# Reshaping a helical minibinder against an Amycolatopsis oxidoreductase

The target, an oxidoreductase from Amycolatopsis (possibly just one domain of it): MNRLGVEPSGTGFLDWTIDGVALRSLVPAEQRTPLFLDDELWREAAVGTLRRLLGGLPGDFDDGRVALLVCPQCGDLGCGAYSVEVVFGDDVVEWRAFGWQTDYEPFDDPEEYRFTGARFERMAYETLLGDLLSNYRA

The starting minibinder, 66 residues long: MSKKKRRRKLLKHLIHNQELYRKVYKIYRKAKKDSSVSDDTIEELEERLEHIRRRIKKIKRELKKL

Computed backbone of the complex, before any changes:
Amino acid sequence: MNRLGVEPSGTGFLDWTIDGVALRSLVPAEQRTPLFLDDELWREAAVGTLRRLLGGLPGDFDDGRVALLVCPQCGDLGCGAYSVEVVFGDDVVEWRAFGWQTDYEPFDDPEEYRFTGARFERMAYETLLGDLLSNYRA
Amino acid sequence: MSKKKRRRKLLKHLIHNQELYRKVYKIYRKAKKDSSVSDDTIEELEERLEHIRRRIKKIKRELKKL
Repeated sequence: MNRLGVEPSGTGFLDWTIDGVALRSLVPAEQRTPLFLDDELWREAAVGTLRRLLGGLPGDFDDGRVALLVCPQCGDLGCGAYSVEVVFGDDVVEWRAFGWQTDYEPFDDPEEYRFTGARFERMAYETLLGDLLSNYRA
Repeated sequence: MSKKKRRRKLLKHLIHNQELYRKVYKIYRKAKKDSSVSDDTIEELEERLEHIRRRIKKIKRELKKL
């Protein structure tokens, strides 16, 4: 089982961590696209992402996939994103087929990344994401 | 993807970027007038505005192709 977490990335963004390793450090260096959690420009997007990762809203893309890393300049999915399929089991949540995706083309998994997916204990996953959501409601 | 669906997505992204441009520009104008804001912060805002402007231009070009 993998452990999902977050850590500060400077300038008010949070990065996902998988077993203590920053997710952004596992993608090609050209464009790093952090989780939007920090300010009023990105508040609604961050809440939306957290709800999608909990299964409470439809995915970001037509195939149901959810964007984990987006463009820090504009947040436009047409600029590109790193996405996953989120699969809910009784006791496990799985992130599958991590890869690059735009909102204009079907997802095609043509590249092998250092990170390809993860399996999380469901209670721990939901507790983390629920705690993050409460930060926007408090 | 159908042309109608692609047009709808392009229009959605255009509106997003236009609204974001206005918000960032307002922040930029206030930051330019505030002497406590660093030159690095101003430069970052200018780079963001340029990025958004390029996105808008690209989206408009794609809309013309449909």

The site on the target consisted mostly of loops. An acidic patch held Asp62 and Asp103, with the ring of Tyr104 alongside. A cysteine-bearing stretch ran from Cys71 to Cys79 and included Gln73 and Asp76, and Leu41 and Trp42 offered a hydrophobic surface. Helix 1 of the strongly basic binder spanned all three regions, while helix 2 met the cysteine-bearing stretch.

All structures and binding outcomes here were computed, not measured. Each variant was made from the best design so far, called the baseline, and compared with it.

## Helix 2 and the connecting loop

The Arg48Glu+Ile59Thr variant was predicted to bind the target far worse. In helix 2 of the baseline, Arg48 lay against the target's Gln73, while Ile59 only grazed its Asp76 and Tyr104. The variant could not be placed on the target with confidence. Reversing a positive charge near an acidic surface was a plausible cause, although the two swaps were not separated.

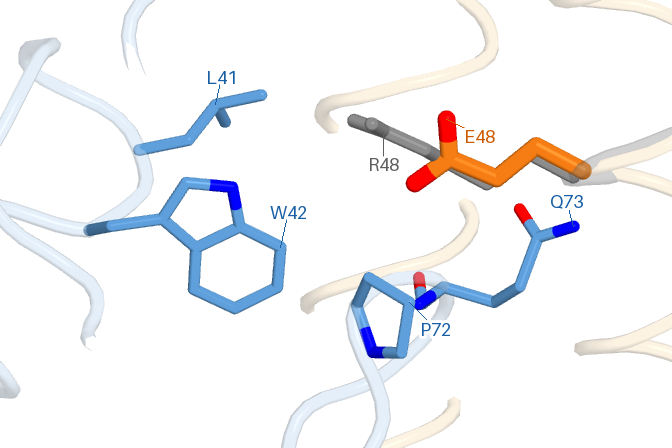
Arg48Glu, laid onto the baseline's pose near the target's Leu41, Trp42, Pro72 and Gln73, with the old side chain in gray, the new one in orange and target residues in blue. In every panel, a dashed line is a polar contact in that particular model; the text follows the consensus of the predictions, so the two can differ.

Ser35Pro+Val37Ala stabilized the modelled complex and became the baseline. Both positions sat in the loop between the binder's helices, and neither held a lasting contact with the target before or after, so contacts did not explain the gain. Proline restricts the backbone and may have helped to set the turn, but the alanine could equally have contributed.

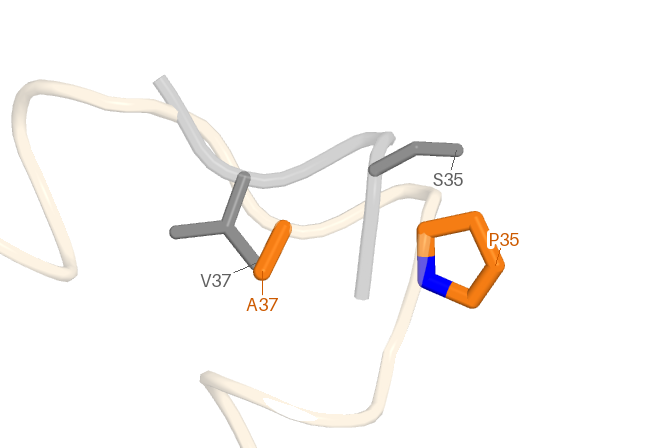
Ser35Pro+Val37Ala, with no target residue near enough to be drawn.

## Helix 1 along the acidic loops

Leu10Lys+His16Ala came out far looser than the baseline in the prediction. The binder's Leu10 had rested on the target's Tyr104, and His16 had hydrogen-bonded to the backbone of target Cys74 while leaning on Asp76. No reliable pose remained. Lysine put a charge where a hydrocarbon had met an aromatic ring, and alanine had neither the reach nor the polar group of histidine. Either might have been enough.

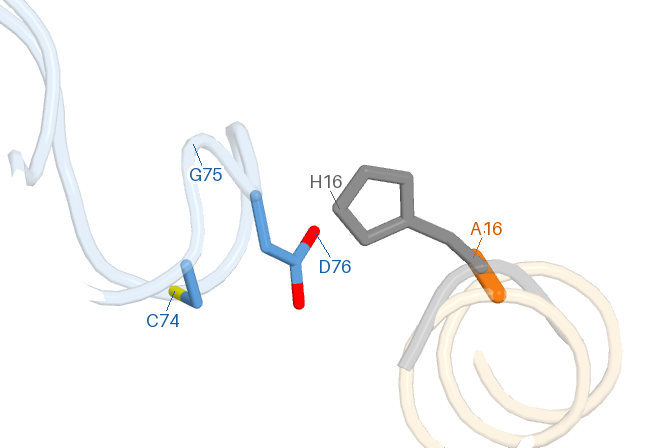
His16Ala beside the target's Cys74, Gly75 and Asp76.

The Lys9Arg+Lys23Gln variant had far worse predicted binding. The binder's Lys9 had formed salt bridges with both Asp62 and Asp103 of the target and lain against Tyr104. Arginine kept the Asp62 bridge, and still touched Asp103 and bonded to its backbone, but lost the Asp103 bridge and the Tyr104 contact. The binder's His13 also parted from Tyr104. Gln23 met target Leu41 just as lysine had, so suspicion fell on position 9, where a compact ammonium group may have fitted between the carboxylates better than a broad guanidinium.

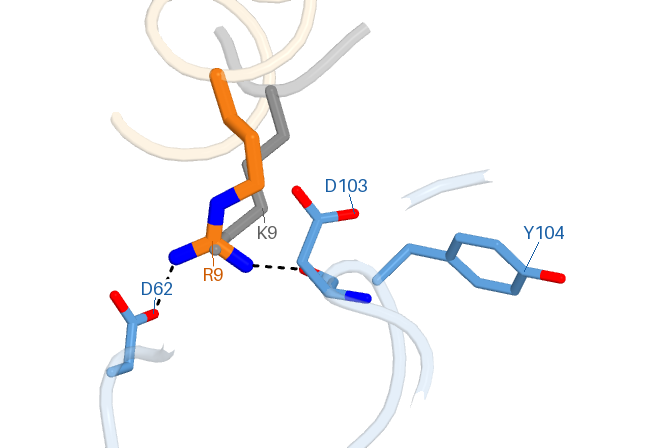
Lys9Arg among the target's Asp62, Asp103 and Tyr104.

## Around the cysteine-bearing stretch

Arg48Ala greatly destabilized the computed complex. With the helix 2 side chain that had covered target Gln73 cut back to a methyl group, the binder no longer settled into a convincing pose. This single swap showed that the position could suffer without any negative charge being added. Arginine's length, its positive charge or both appeared to matter more than its modest contact suggested.

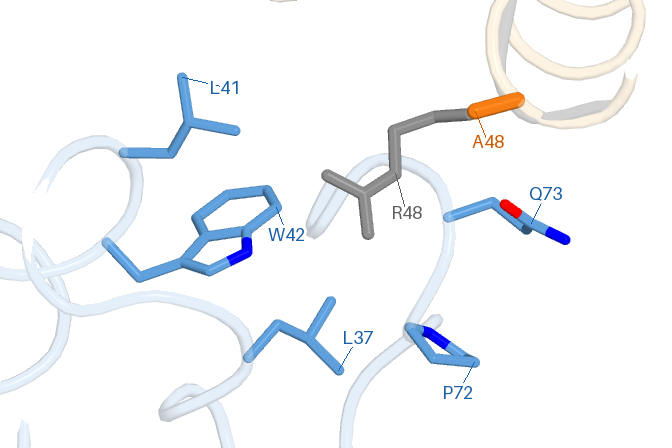
Arg48Ala, laid onto the baseline's pose near the target's Leu41, Trp42, Pro72 and Gln73.

His51Gly+Arg55Asp was expected to be far looser than the baseline. On helix 2, His51 had fitted against the target's Cys71, Gln73 and Cys74, and Arg55 had paired with Asp76 while touching Cys79. The variant's placement was too uncertain to read contacts from. Glycine removed the ring and tends to weaken helices, and aspartate put a negative charge opposite another, so both swaps had likely costs.

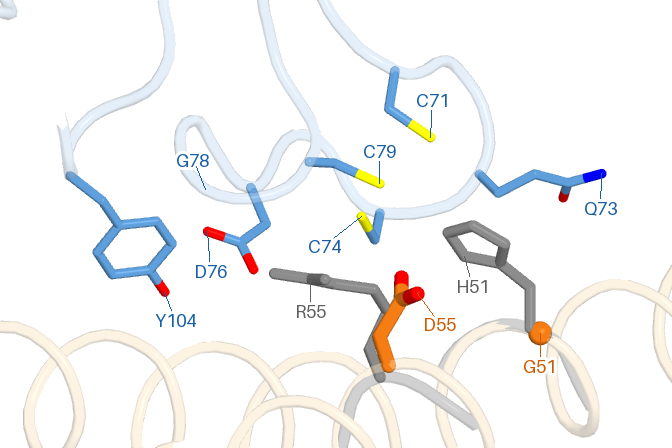
His51Gly+Arg55Asp, laid onto the baseline's pose near the target's Cys71, Gln73, Cys74, Asp76 and Cys79.

The Leu20His+Ile27Ala variant was modelled as binding far worse. Along helix 1, Leu20 had nestled against the target's Trp42 and Cys74, and Ile27 against Leu41. One swap made this hydrophobic face more polar and the other shrank it, and no trustworthy pose emerged. The result suggested that the target's nonpolar patch needed covering, without showing which position mattered more.

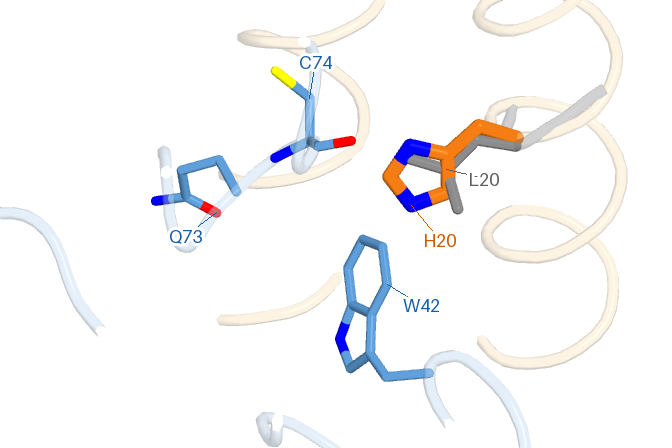
Leu20His, laid onto the baseline's pose beside the target's Trp42, Gln73 and Cys74.

## The N-terminal end and helix 2

Lys5Arg left the predicted stability of the complex about unchanged, and the baseline kept its lysine. Both side chains reached from the start of helix 1 to form a salt bridge with target Asp62. A simple charge pair at the edge of an interface often accepts either basic residue, as this one seemed to.

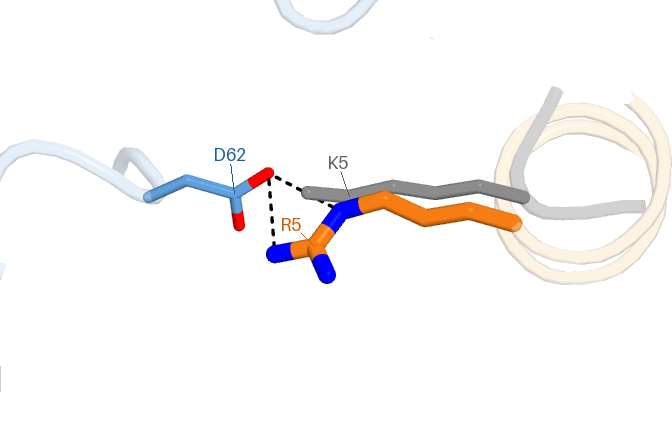
Lys5Arg facing the target's Asp62.

Arg6Glu+Arg48Asp was computed to be far looser than the baseline. Arg6 in helix 1 had only brushed the target's Tyr104, while Arg48 had lain on Gln73. The variant lacked a dependable pose, like the earlier ones without Arg48. Two charge reversals probably reduced the attraction to an acidic target, but losing Arg48 could have sufficed, so little was learned about position 6.

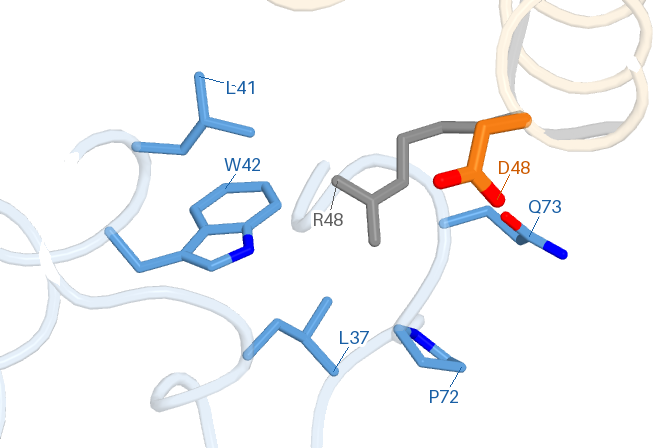
Arg48Asp, laid onto the baseline's pose near the target's Leu41, Trp42, Pro72 and Gln73.

The Met1Val+Glu47Leu+Arg55His variant was predicted to bind worse. Val1 gave up the contact that methionine had made with target Tyr104, and position 47 in helix 2 stayed at the fringe of Gln73. His55, shorter than arginine and usually neutral, still touched target Cys79 but formed no salt bridge with Asp76.

Elsewhere on the binder, Arg6 settled onto Tyr104, but His13 left that ring, and Lys9 lost its salt bridge and backbone hydrogen bond to Asp103. The missing charge pairs offered a reasonable explanation, though no single swap could be blamed.

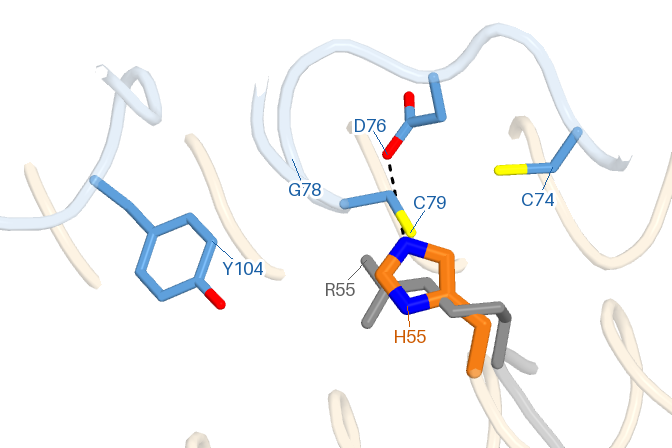
Arg55His near the target's Cys74, Asp76, Gly78, Cys79 and Tyr104.

Arg6Thr strongly destabilized the modelled complex. Arginine had made only glancing contact with target Tyr104, and threonine made none that persisted. The effects spread along helix 1, where Lys9 lost its salt bridge to target Asp103 and His13 its contact with Tyr104. Threonine is short and β-branched, a poor helix former, so it may have unsettled this segment as well as falling short of the target.

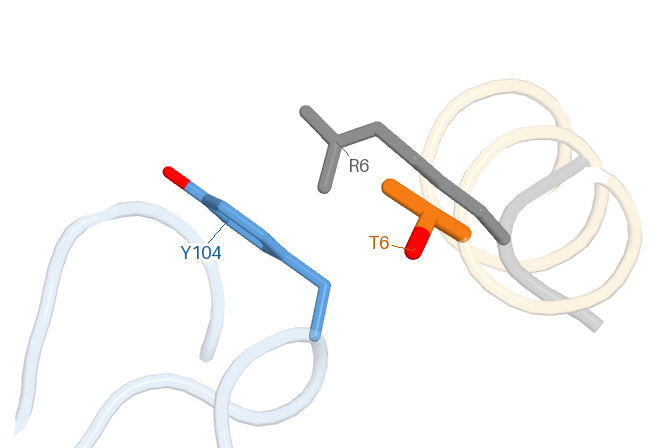
Arg6Thr near the target's Tyr104.

## Helix 1, from Asp76 out to both edges of the site

His13Arg+Arg55Tyr looked far looser than the baseline in the computation. The binder's His13 had linked two parts of the site, hydrogen-bonding to the target's Asp76 and Asp103 and lying against Tyr104. Arg55 had supplied a salt bridge to Asp76. The variant yielded no credible pose. Arginine at 13 suited the local charge but may have been too long for the space, and tyrosine at 55 could not replace the charge pair.

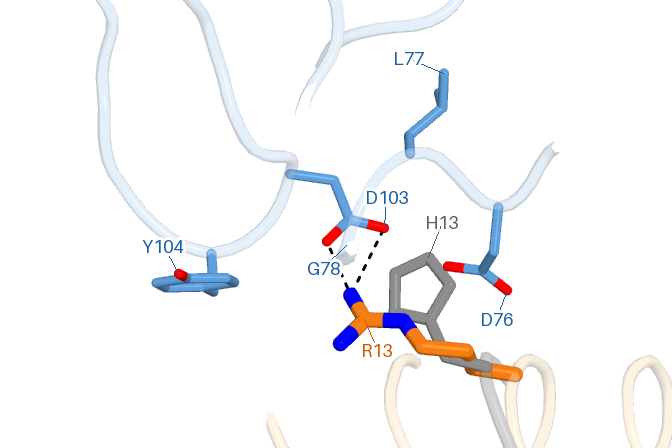
His13Arg among the target's Asp76, Leu77, Gly78, Asp103 and Tyr104.

The His16Tyr variant had better predicted binding and became the baseline. Tyrosine preserved the hydrogen bond to the backbone of target Cys74 and the contact with Asp76, and it extended over Gly75. Glycine has no side chain, leaving its backbone open for a flat ring to lie on. That added coverage probably outweighed the loss of the hydrogen bond between binder Lys9 and the backbone of target Asp103.

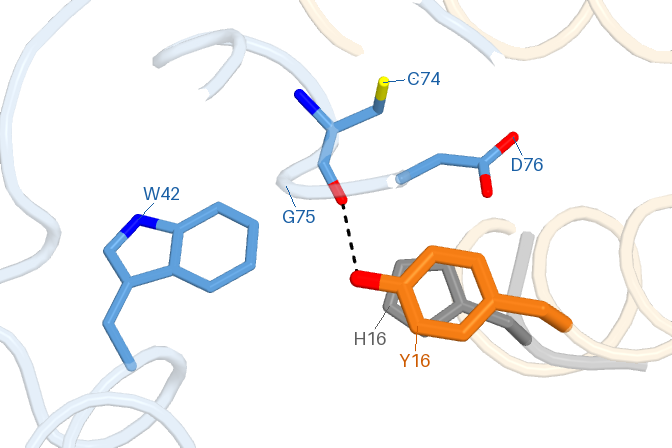
His16Tyr beside the target's Trp42, Cys74, Gly75 and Asp76.

Ile27Val+Thr41Arg made little difference to the computed stability of the complex and was not kept. Ile27 had only skimmed target Leu41 in this baseline, whereas valine sat against it. The binder's own position 41, in helix 2, went from no lasting contact to a faint one with target Asp39. Binder His51 gained a hydrogen bond to target Gln73, but Arg48 lost one to that residue's backbone, and Leu20 and Lys23 slipped off Leu41. Gains and losses apparently cancelled.

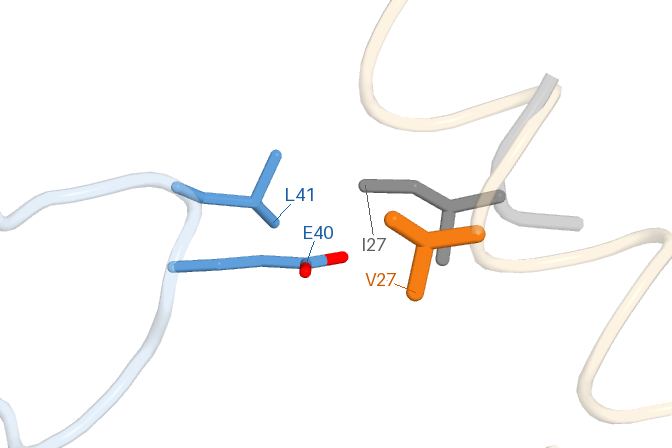
Ile27Val near the target's Glu40 and Leu41.

His13Gln was predicted to be far looser than the baseline. Histidine had been hydrogen-bonding to the target's Asp76 and Asp103, and also fitting against Leu77, Gly78 and Tyr104. Glutamine kept the bond to Asp103 and touched Asp76, but lost the rest. The binder's Lys9 and Leu10 both came away from Tyr104, and Lys9 lost its Asp103 salt bridge.

New contacts from binder Tyr16 to Cys74 and from Arg55 to Gly78 did not compensate. Polarity alone seemed insufficient at position 13, where histidine's ring offered both a flat surface and two hydrogen-bonding nitrogens.

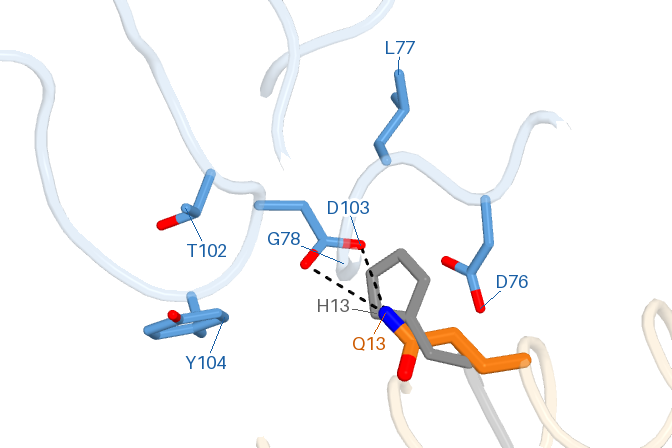
His13Gln among the target's Asp76, Leu77, Gly78, Asp103 and Tyr104.

The Arg6Tyr+Lys26Arg+Lys30Arg variant was expected to bind better and became the baseline. Arg6, which by then hydrogen-bonded to the backbone of target Tyr104, gave way to a ring that lay against that residue. Farther along helix 1, Arg30 formed a salt bridge with target Glu40 where lysine had made no stable contact. Position 26 stayed clear of the target.

The new contacts at opposite ends of the helix were the likeliest contributors, but neither was tested alone. Read together with the threonine variant, this suggested that position 6 needed reach more than it needed charge.

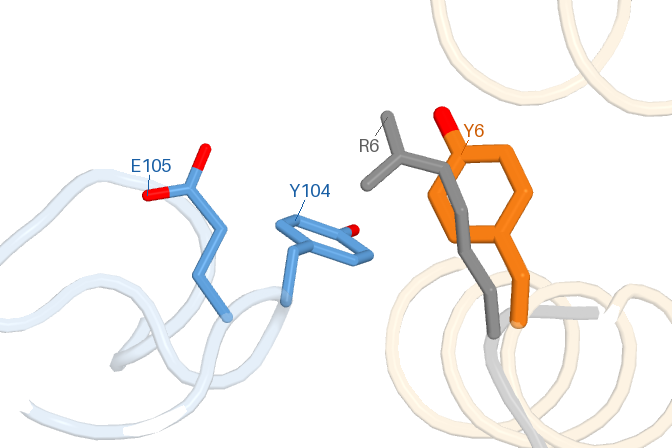
Arg6Tyr beside the target's Tyr104 and Glu105.

Lys23Arg left the modelled complex about as stable as before and was not carried forward. The binder's lysine had made only marginal contact with target Leu41, and arginine hydrogen-bonded to that residue's backbone. An exposed hydrogen bond largely replaces one to water, which may explain why it brought no clear benefit.

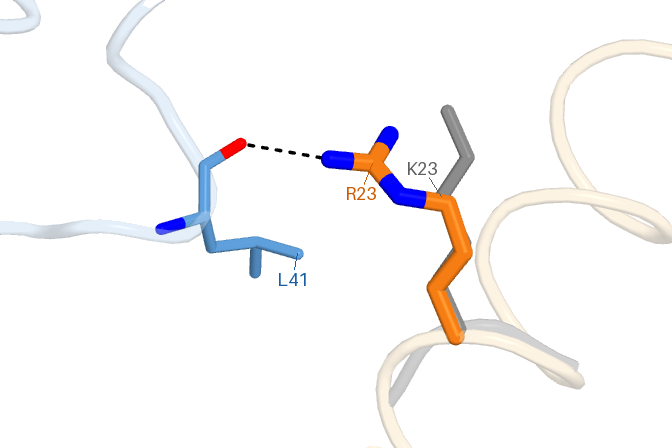
Lys23Arg near the target's Leu41.

## What the target wants from a binder

The best design overall carried Arg6Tyr+His16Tyr+Lys26Arg+Lys30Arg+Ser35Pro+Val37Ala. It was predicted to bind far better than the start, with a confidently modelled interface.

Its sequence: MSKKKYRRKLLKHLIYNQELYRKVYRIYRRAKKDPSASDDTIEELEERLEHIRRRIKKIKRELKKL

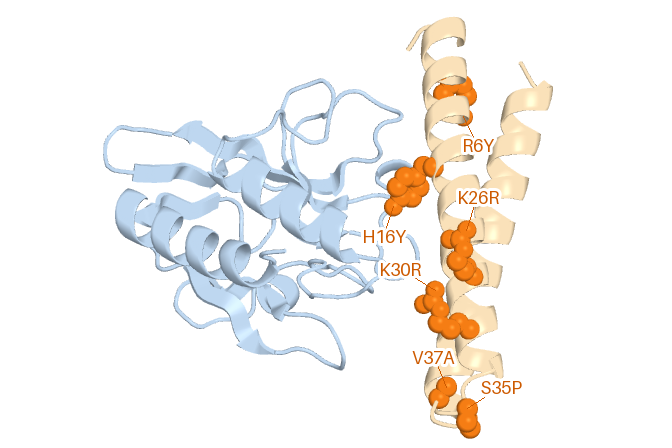
The whole final complex, with the target in pale blue, the binder in pale orange and the side chains that differ from the start as orange spheres.

At the centre of the site, the predictions favored histidine at binder position 13, linking the target's Asp76 and Asp103, and tyrosine at 16, covering Gly75 and bonding to the Cys74 backbone. They also favored the long, basic Arg48 against Gln73. These three preferences were each supported by a single swap. Binder Asn17, never varied, added a hydrogen bond to Asp76.

Around them, the favored binder met the target's acids with positive charges: lysine or arginine at 5 for Asp62, Lys9 for Asp62 and Asp103, Lys12 for Asp103, Arg30 for Glu40 and Arg55 for Asp76. It surrounded target Tyr104 with Met1, Tyr6 and Leu10, covered the Leu41 and Trp42 patch with Leu20, Val24 and Ile27, and set His51 against Cys71, Gln73 and Cys74. Most of these assignments rested on combined swaps or on modelled contacts alone.

The predictions argued against replacing His13 or Arg48, against threonine at position 6 and, less directly, against acidic residues facing the site or smaller or more polar side chains at the hydrophobic contacts. Conservative swaps at binder positions 5, 23 and 27 were tolerated, and the connecting loop offered room for improvement without touching the target.